Side-chain swaps in an antibody Fv against the ribonuclease P protein

The target is the protein component of bacterial ribonuclease P.

Target sequence: MPAGREGASVFLPDSLRQFRLPRKCLLKKNQDFVTVYRHGRRVHGAGFSIIFLENGRECSRIGISISRKIKGAVVRNRIKRIFRESFRLQRDTYPRGADIVISVRPGFSVDSPARISKAVERVLKEESG

Starting Fv, with its heavy chain (HC) and light chain (LC) each numbered sequentially: VH: QITLKESGPTLVKPTQTLTLTCTFSGFSLSTSGGEMSWIRQPPGKALEWLASIWGSGWKFYNPSLKSRLTVTKDTSKNQVVLTMTNMDPVDTATYYCARRDLSGLAYWGQGTLVTVSS VL: DIQMTQSPSSLSTSVGDRVTITCRASQDIDDLLAWYQQKPGKAPKLLIYDASSLQSGVASRFSGSGSGTDFTFTISSLQPEDVATYFCQQIYSSATTFGQGTKLEIK

All structures and binding effects described here come from computation, not from experiment.

1. HC F60A, in CDR-H2, sharply reduces predicted binding relative to the starting design, our first reference. The phenyl ring lies against target R41 and F52, and with alanine in its place the complex cannot be modelled reliably. A methyl group is probably too small to cover that surface.

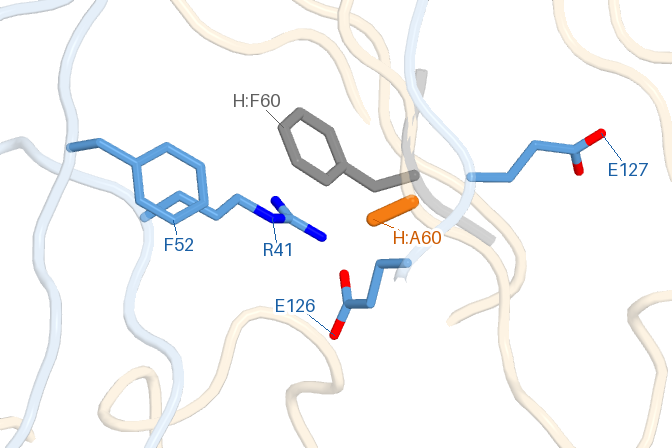
HC F60A laid onto the reference pose, with the old side chain in gray, the new one in orange, and target R41, F52, E126 and E127 in blue. Each close-up shows one of several predicted models, with close polar atoms joined by dashes; the description keeps to bonds found in a majority of the models.

2. HC G55L, also in CDR-H2, comes out behind in the prediction. Glycine and leucine both merely graze target E54, so the contacts do not explain the loss. The loop may need a backbone shape that glycine adopts more easily.

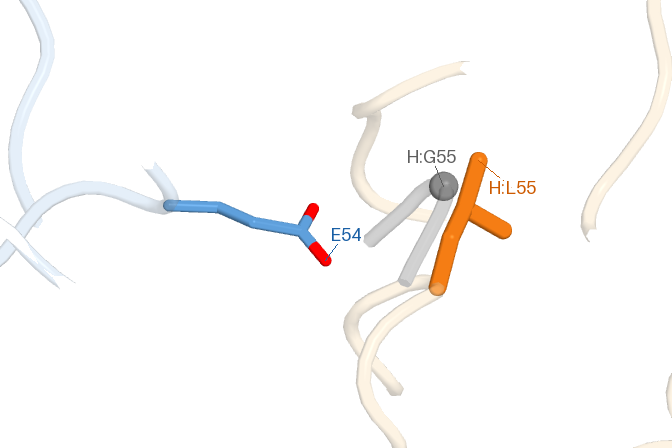
HC G55L with target E54.

3. LC L32E, in CDR-L1, is expected to reduce affinity greatly. Leucine rests against target R42, whereas the glutamate variant has no dependable binding geometry. An acid beside an arginine can look attractive, but this position seems to need nonpolar contact, and a partly buried carboxylate is costly to strip of water.

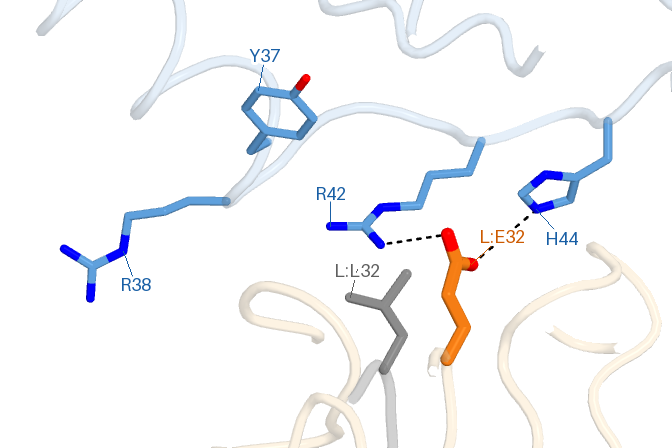
LC L32E with target Y37, R38, R42 and H44.

4. LC S94G, in CDR-L3, leaves predicted binding essentially unchanged. The serine hydroxyl's hydrogen bond to target R41 goes, but the backbone bonds to target R41 and R42 survive, and HC K66 gains a bond to the backbone of target K125. The main chain appears to do the important work here. The reference keeps serine.

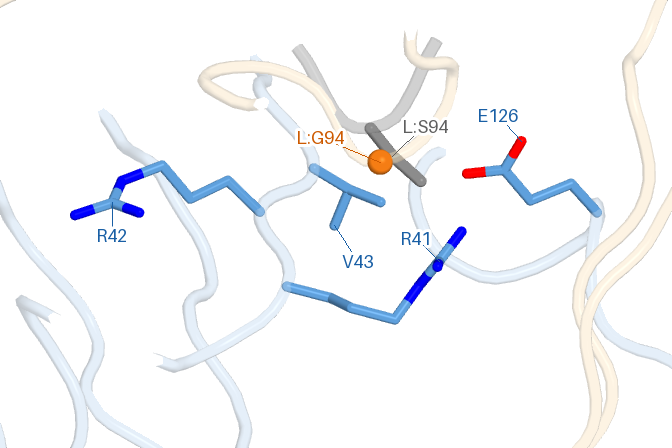
LC S94G with target R41, R42, V43 and E126.

5. LC S93L, one position earlier, improves predicted binding and becomes the reference. Serine only brushes target R42 and H44, while leucine settles against both, plausibly by covering the arginine's aliphatic stem and the histidine ring. Elsewhere, HC W58 and F60 gain contacts with target S128, and HC Y61 pairs its backbone with that of target E127.

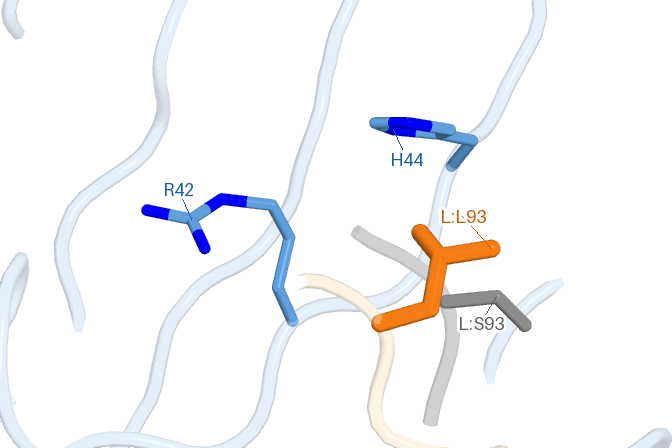
LC S93L with target R42 and H44.

6. HC R100E, in CDR-H3, falls far behind the reference in the prediction. The arginine sits near the like charge of target R41, but it also hydrogen-bonds to the backbone of target H39. With glutamate, no convincing complex emerges. Arginine's reach and ability to donate hydrogen bonds may matter more than the apparent repulsion.

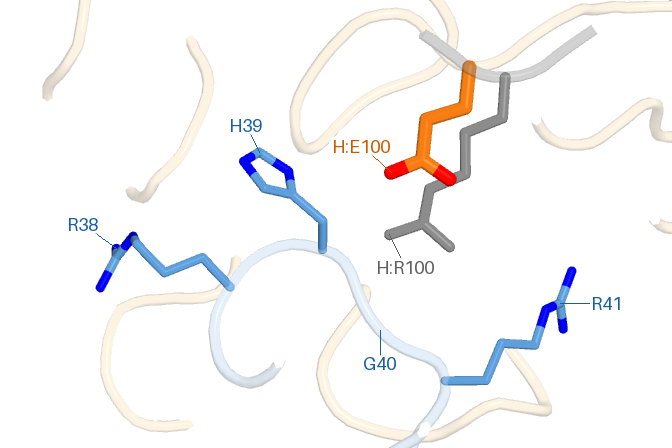
HC R100E with target R38, H39, G40 and R41.

7. With LC L32P, predicted binding is reduced. In the current reference this leucine lies against Y37 and R38 on a target helix, and proline hardly reaches R38. Nearby, LC D30 loses its hydrogen bond to target Y37, and LC D50 no longer presses against target R38. Proline probably offers too little nonpolar reach and may also distort CDR-L1.

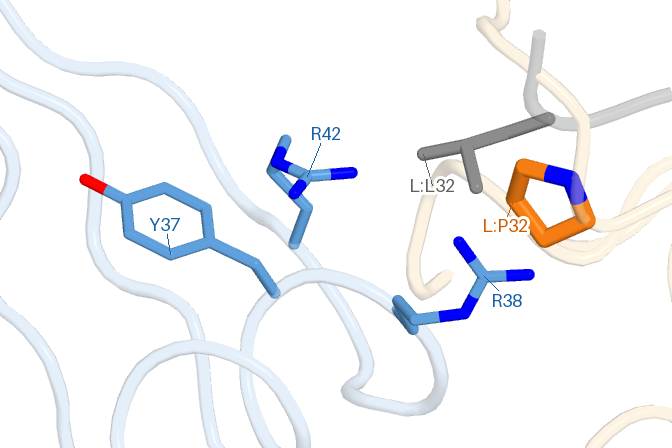
LC L32P with target Y37, R38 and R42.

8. HC S56Y, in CDR-H2, brings a large drop in predicted binding. The backbone hydrogen bond to target E54 remains, but the side chain now leans on that glutamate instead of bonding to it. Farther away, HC Y61 and P63 lose their contacts with target E127. The bulky ring may shift the heavy chain's seating at a site better suited to a small polar group.

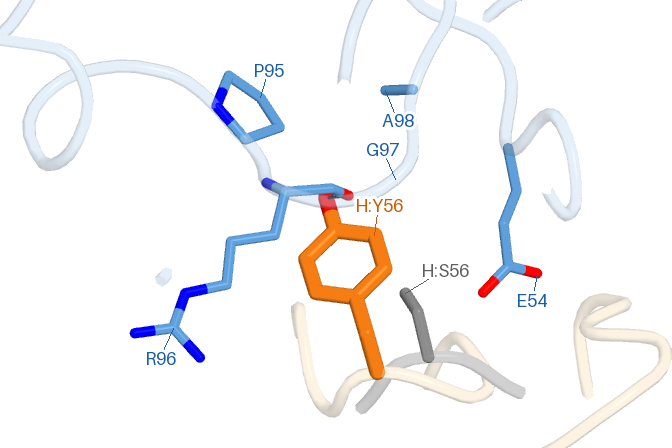
HC S56Y with target E54, P95, R96, G97 and A98.

9. LC I91T, in CDR-L3, is expected to enhance affinity and joins LC S93L in the reference. Isoleucine only skims target R38, and threonine makes no lasting target contact, so direct interactions do not account for the gain. The effect may pass through CDR-H3, where HC L102 gains a backbone hydrogen bond to target H39 as HC S103 gives up its bonds to target R38 and H39.

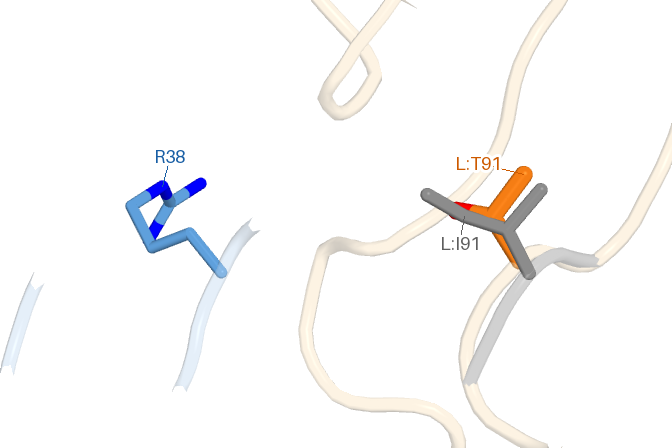
LC I91T with target R38.

10. LC D50S, in CDR-L2, comes out about level in the prediction, and the reference stays as it is. A salt bridge with target R38 becomes a hydrogen bond to the same residue. A neutral polar partner seems sufficient, perhaps because the charge attraction is largely offset by the cost of shedding water.

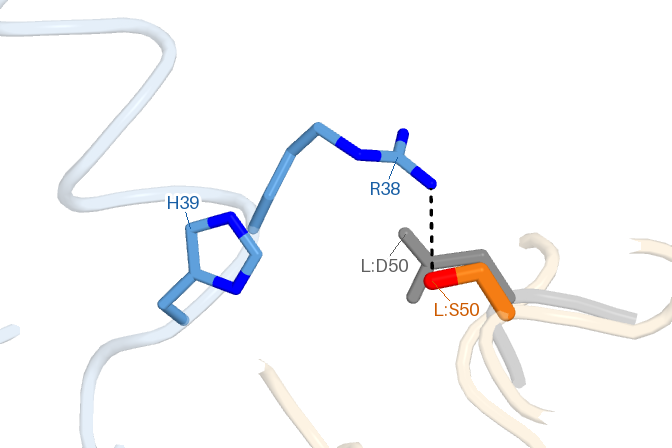
LC D50S with target R38 and H39.

11. LC L32D reduces predicted binding severely. Leucine rests on target R38 in the reference, and the aspartate variant cannot be placed on the target with confidence. Both acids have now fared very poorly here, with a milder loss for proline, which suggests a need for nonpolar bulk despite the surrounding arginines.

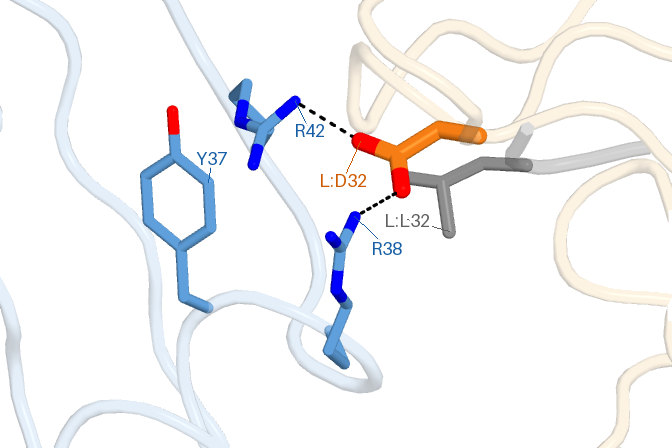
LC L32D with target Y37, R38 and R42.

12. LC L93Y is expected to reduce affinity. Tyrosine keeps the contact with target H44 but loses leucine's contact with R42. Other contacts rearrange too: HC W54 gains target R41 and loses A98, and the salt bridge from LC D50 to target R38 breaks. A long, flat ring apparently fits this spot less well than a branched aliphatic chain.

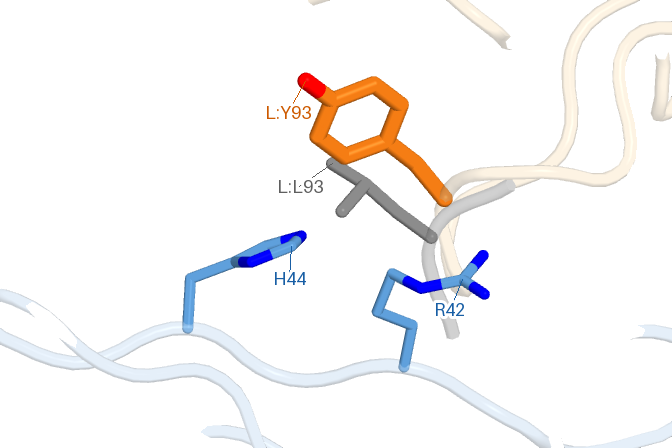
LC L93Y with target R42 and H44.

13. HC F60H lands far behind in the prediction. Phenylalanine touches target R41, F52 and S128, while histidine touches R41 and E127. In addition, HC W54 loses contact with target F52 and A98, and HC S52 loses its hydrogen bond to target R41. Taken with the alanine variant, this suggests that the site needs a side chain that is both large and hydrophobic.

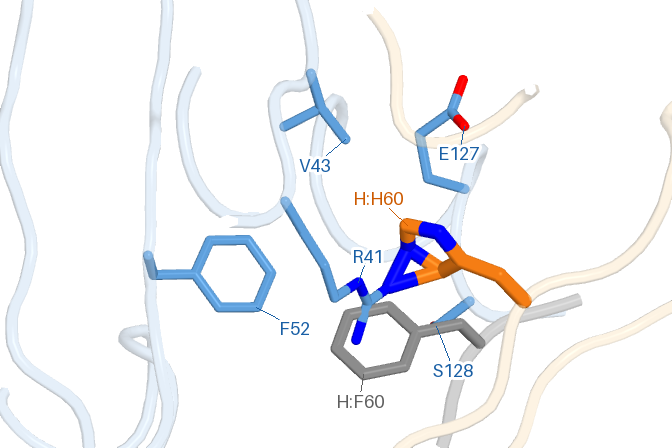
HC F60H with target R41, V43, F52, E127 and S128.

14. For HC W54R, in CDR-H2, predicted binding is greatly reduced. Tryptophan spreads across the target's strand residues F52, L53, E54 and A98, and the arginine variant yields no trustworthy arrangement. Although arginine could in principle pair with target E54, it probably cannot replace the indole's broad nonpolar face.

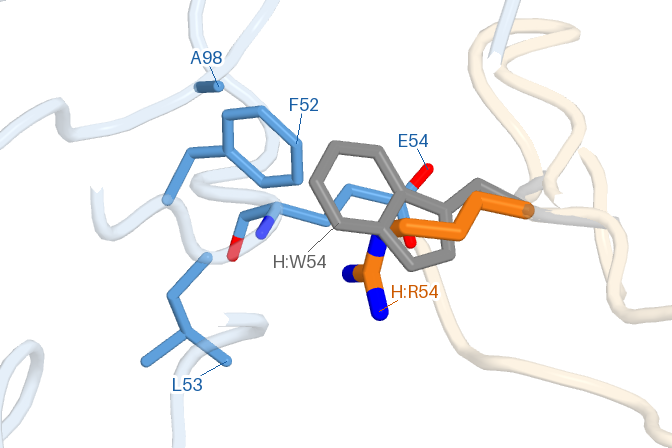
HC W54R laid onto the reference pose, with target F52, L53, E54 and A98.

15. LC L93S, which restores the starting residue, is expected to reduce affinity by a wide margin. Close packing against target R42 and H44 dwindles to a light touch. The backbone hydrogen bond from LC Y92 moves from target R42 to H44, and that from HC L102 to target H39 disappears. The reversal supports the value of leucine here, now with LC T91 present.

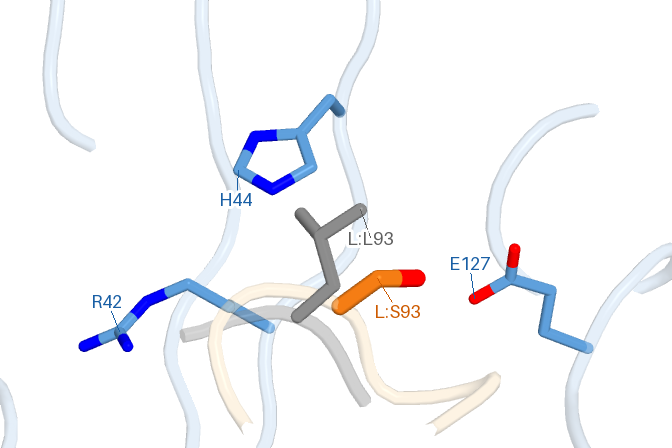
LC L93S with target R42, H44 and E127.

16. LC T96W, in CDR-L3, comes out ahead in the prediction and is carried forward. Threonine has no consistent contact with the target, whereas tryptophan reaches R41 and lies against it. The indole probably fills unused space, and it may add a cation–π interaction with the arginine.

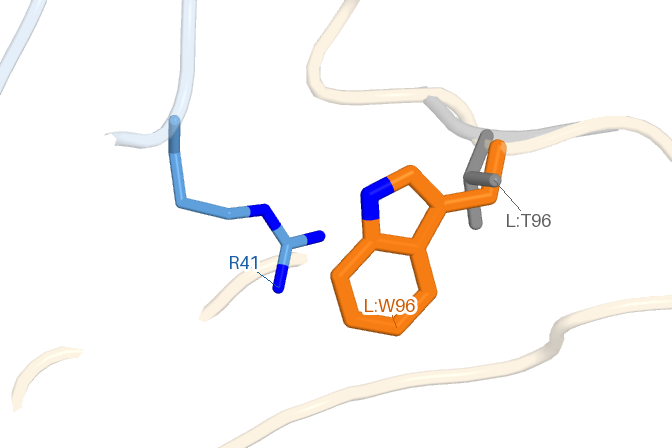
LC T96W with target R41.

The best design overall is variant 16, which carries LC S93L, I91T and T96W, all in CDR-L3. Its predicted binding is far better than that of the starting design, and its interface is modelled with confidence.

Final Fv: VH: QITLKESGPTLVKPTQTLTLTCTFSGFSLSTSGGEMSWIRQPPGKALEWLASIWGSGWKFYNPSLKSRLTVTKDTSKNQVVLTMTNMDPVDTATYYCARRDLSGLAYWGQGTLVTVSS VL: DIQMTQSPSSLSTSVGDRVTITCRASQDIDDLLAWYQQKPGKAPKLLIYDASSLQSGVASRFSGSGSGTDFTFTISSLQPEDVATYFCQQTYLSAWTFGQGTKLEIK

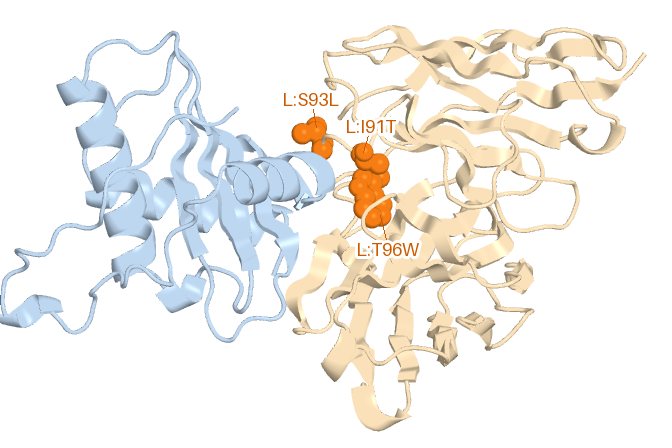
The whole final complex, with the target in pale blue, the Fv in pale orange, and the side chains that differ from the start as orange spheres.

Against this target, the predictions favor hydrophobic aromatics over the strand surface around target F52: tryptophan at HC 54 and phenylalanine at HC 60. Beside target E54 they favor small residues, glycine at HC 55 and serine at HC 56. Target R41 is best served by a mixed surround, with the rings of HC F60 and LC W96 joining a salt bridge from HC E35 and a hydrogen bond from HC S52, although those last two positions are untested.

On the light chain, the predictions favor leucine at LC 93 against target R42 and H44, leucine at LC 32 against target Y37 and R38, and threonine over isoleucine at LC 91, probably for indirect reasons. LC 94 tolerates glycine, which keeps its backbone bonds, and LC 50 tolerates serine.

The swaps to avoid, by these predictions, are those that shrink the key hydrophobic side chains or make them polar, add bulk at HC 55 or 56, or put tyrosine at LC 93. Charge matching alone is a poor guide: acids at LC 32 or HC 100 and arginine at HC 54 all greatly reduce predicted binding, despite an opposite charge nearby on the target.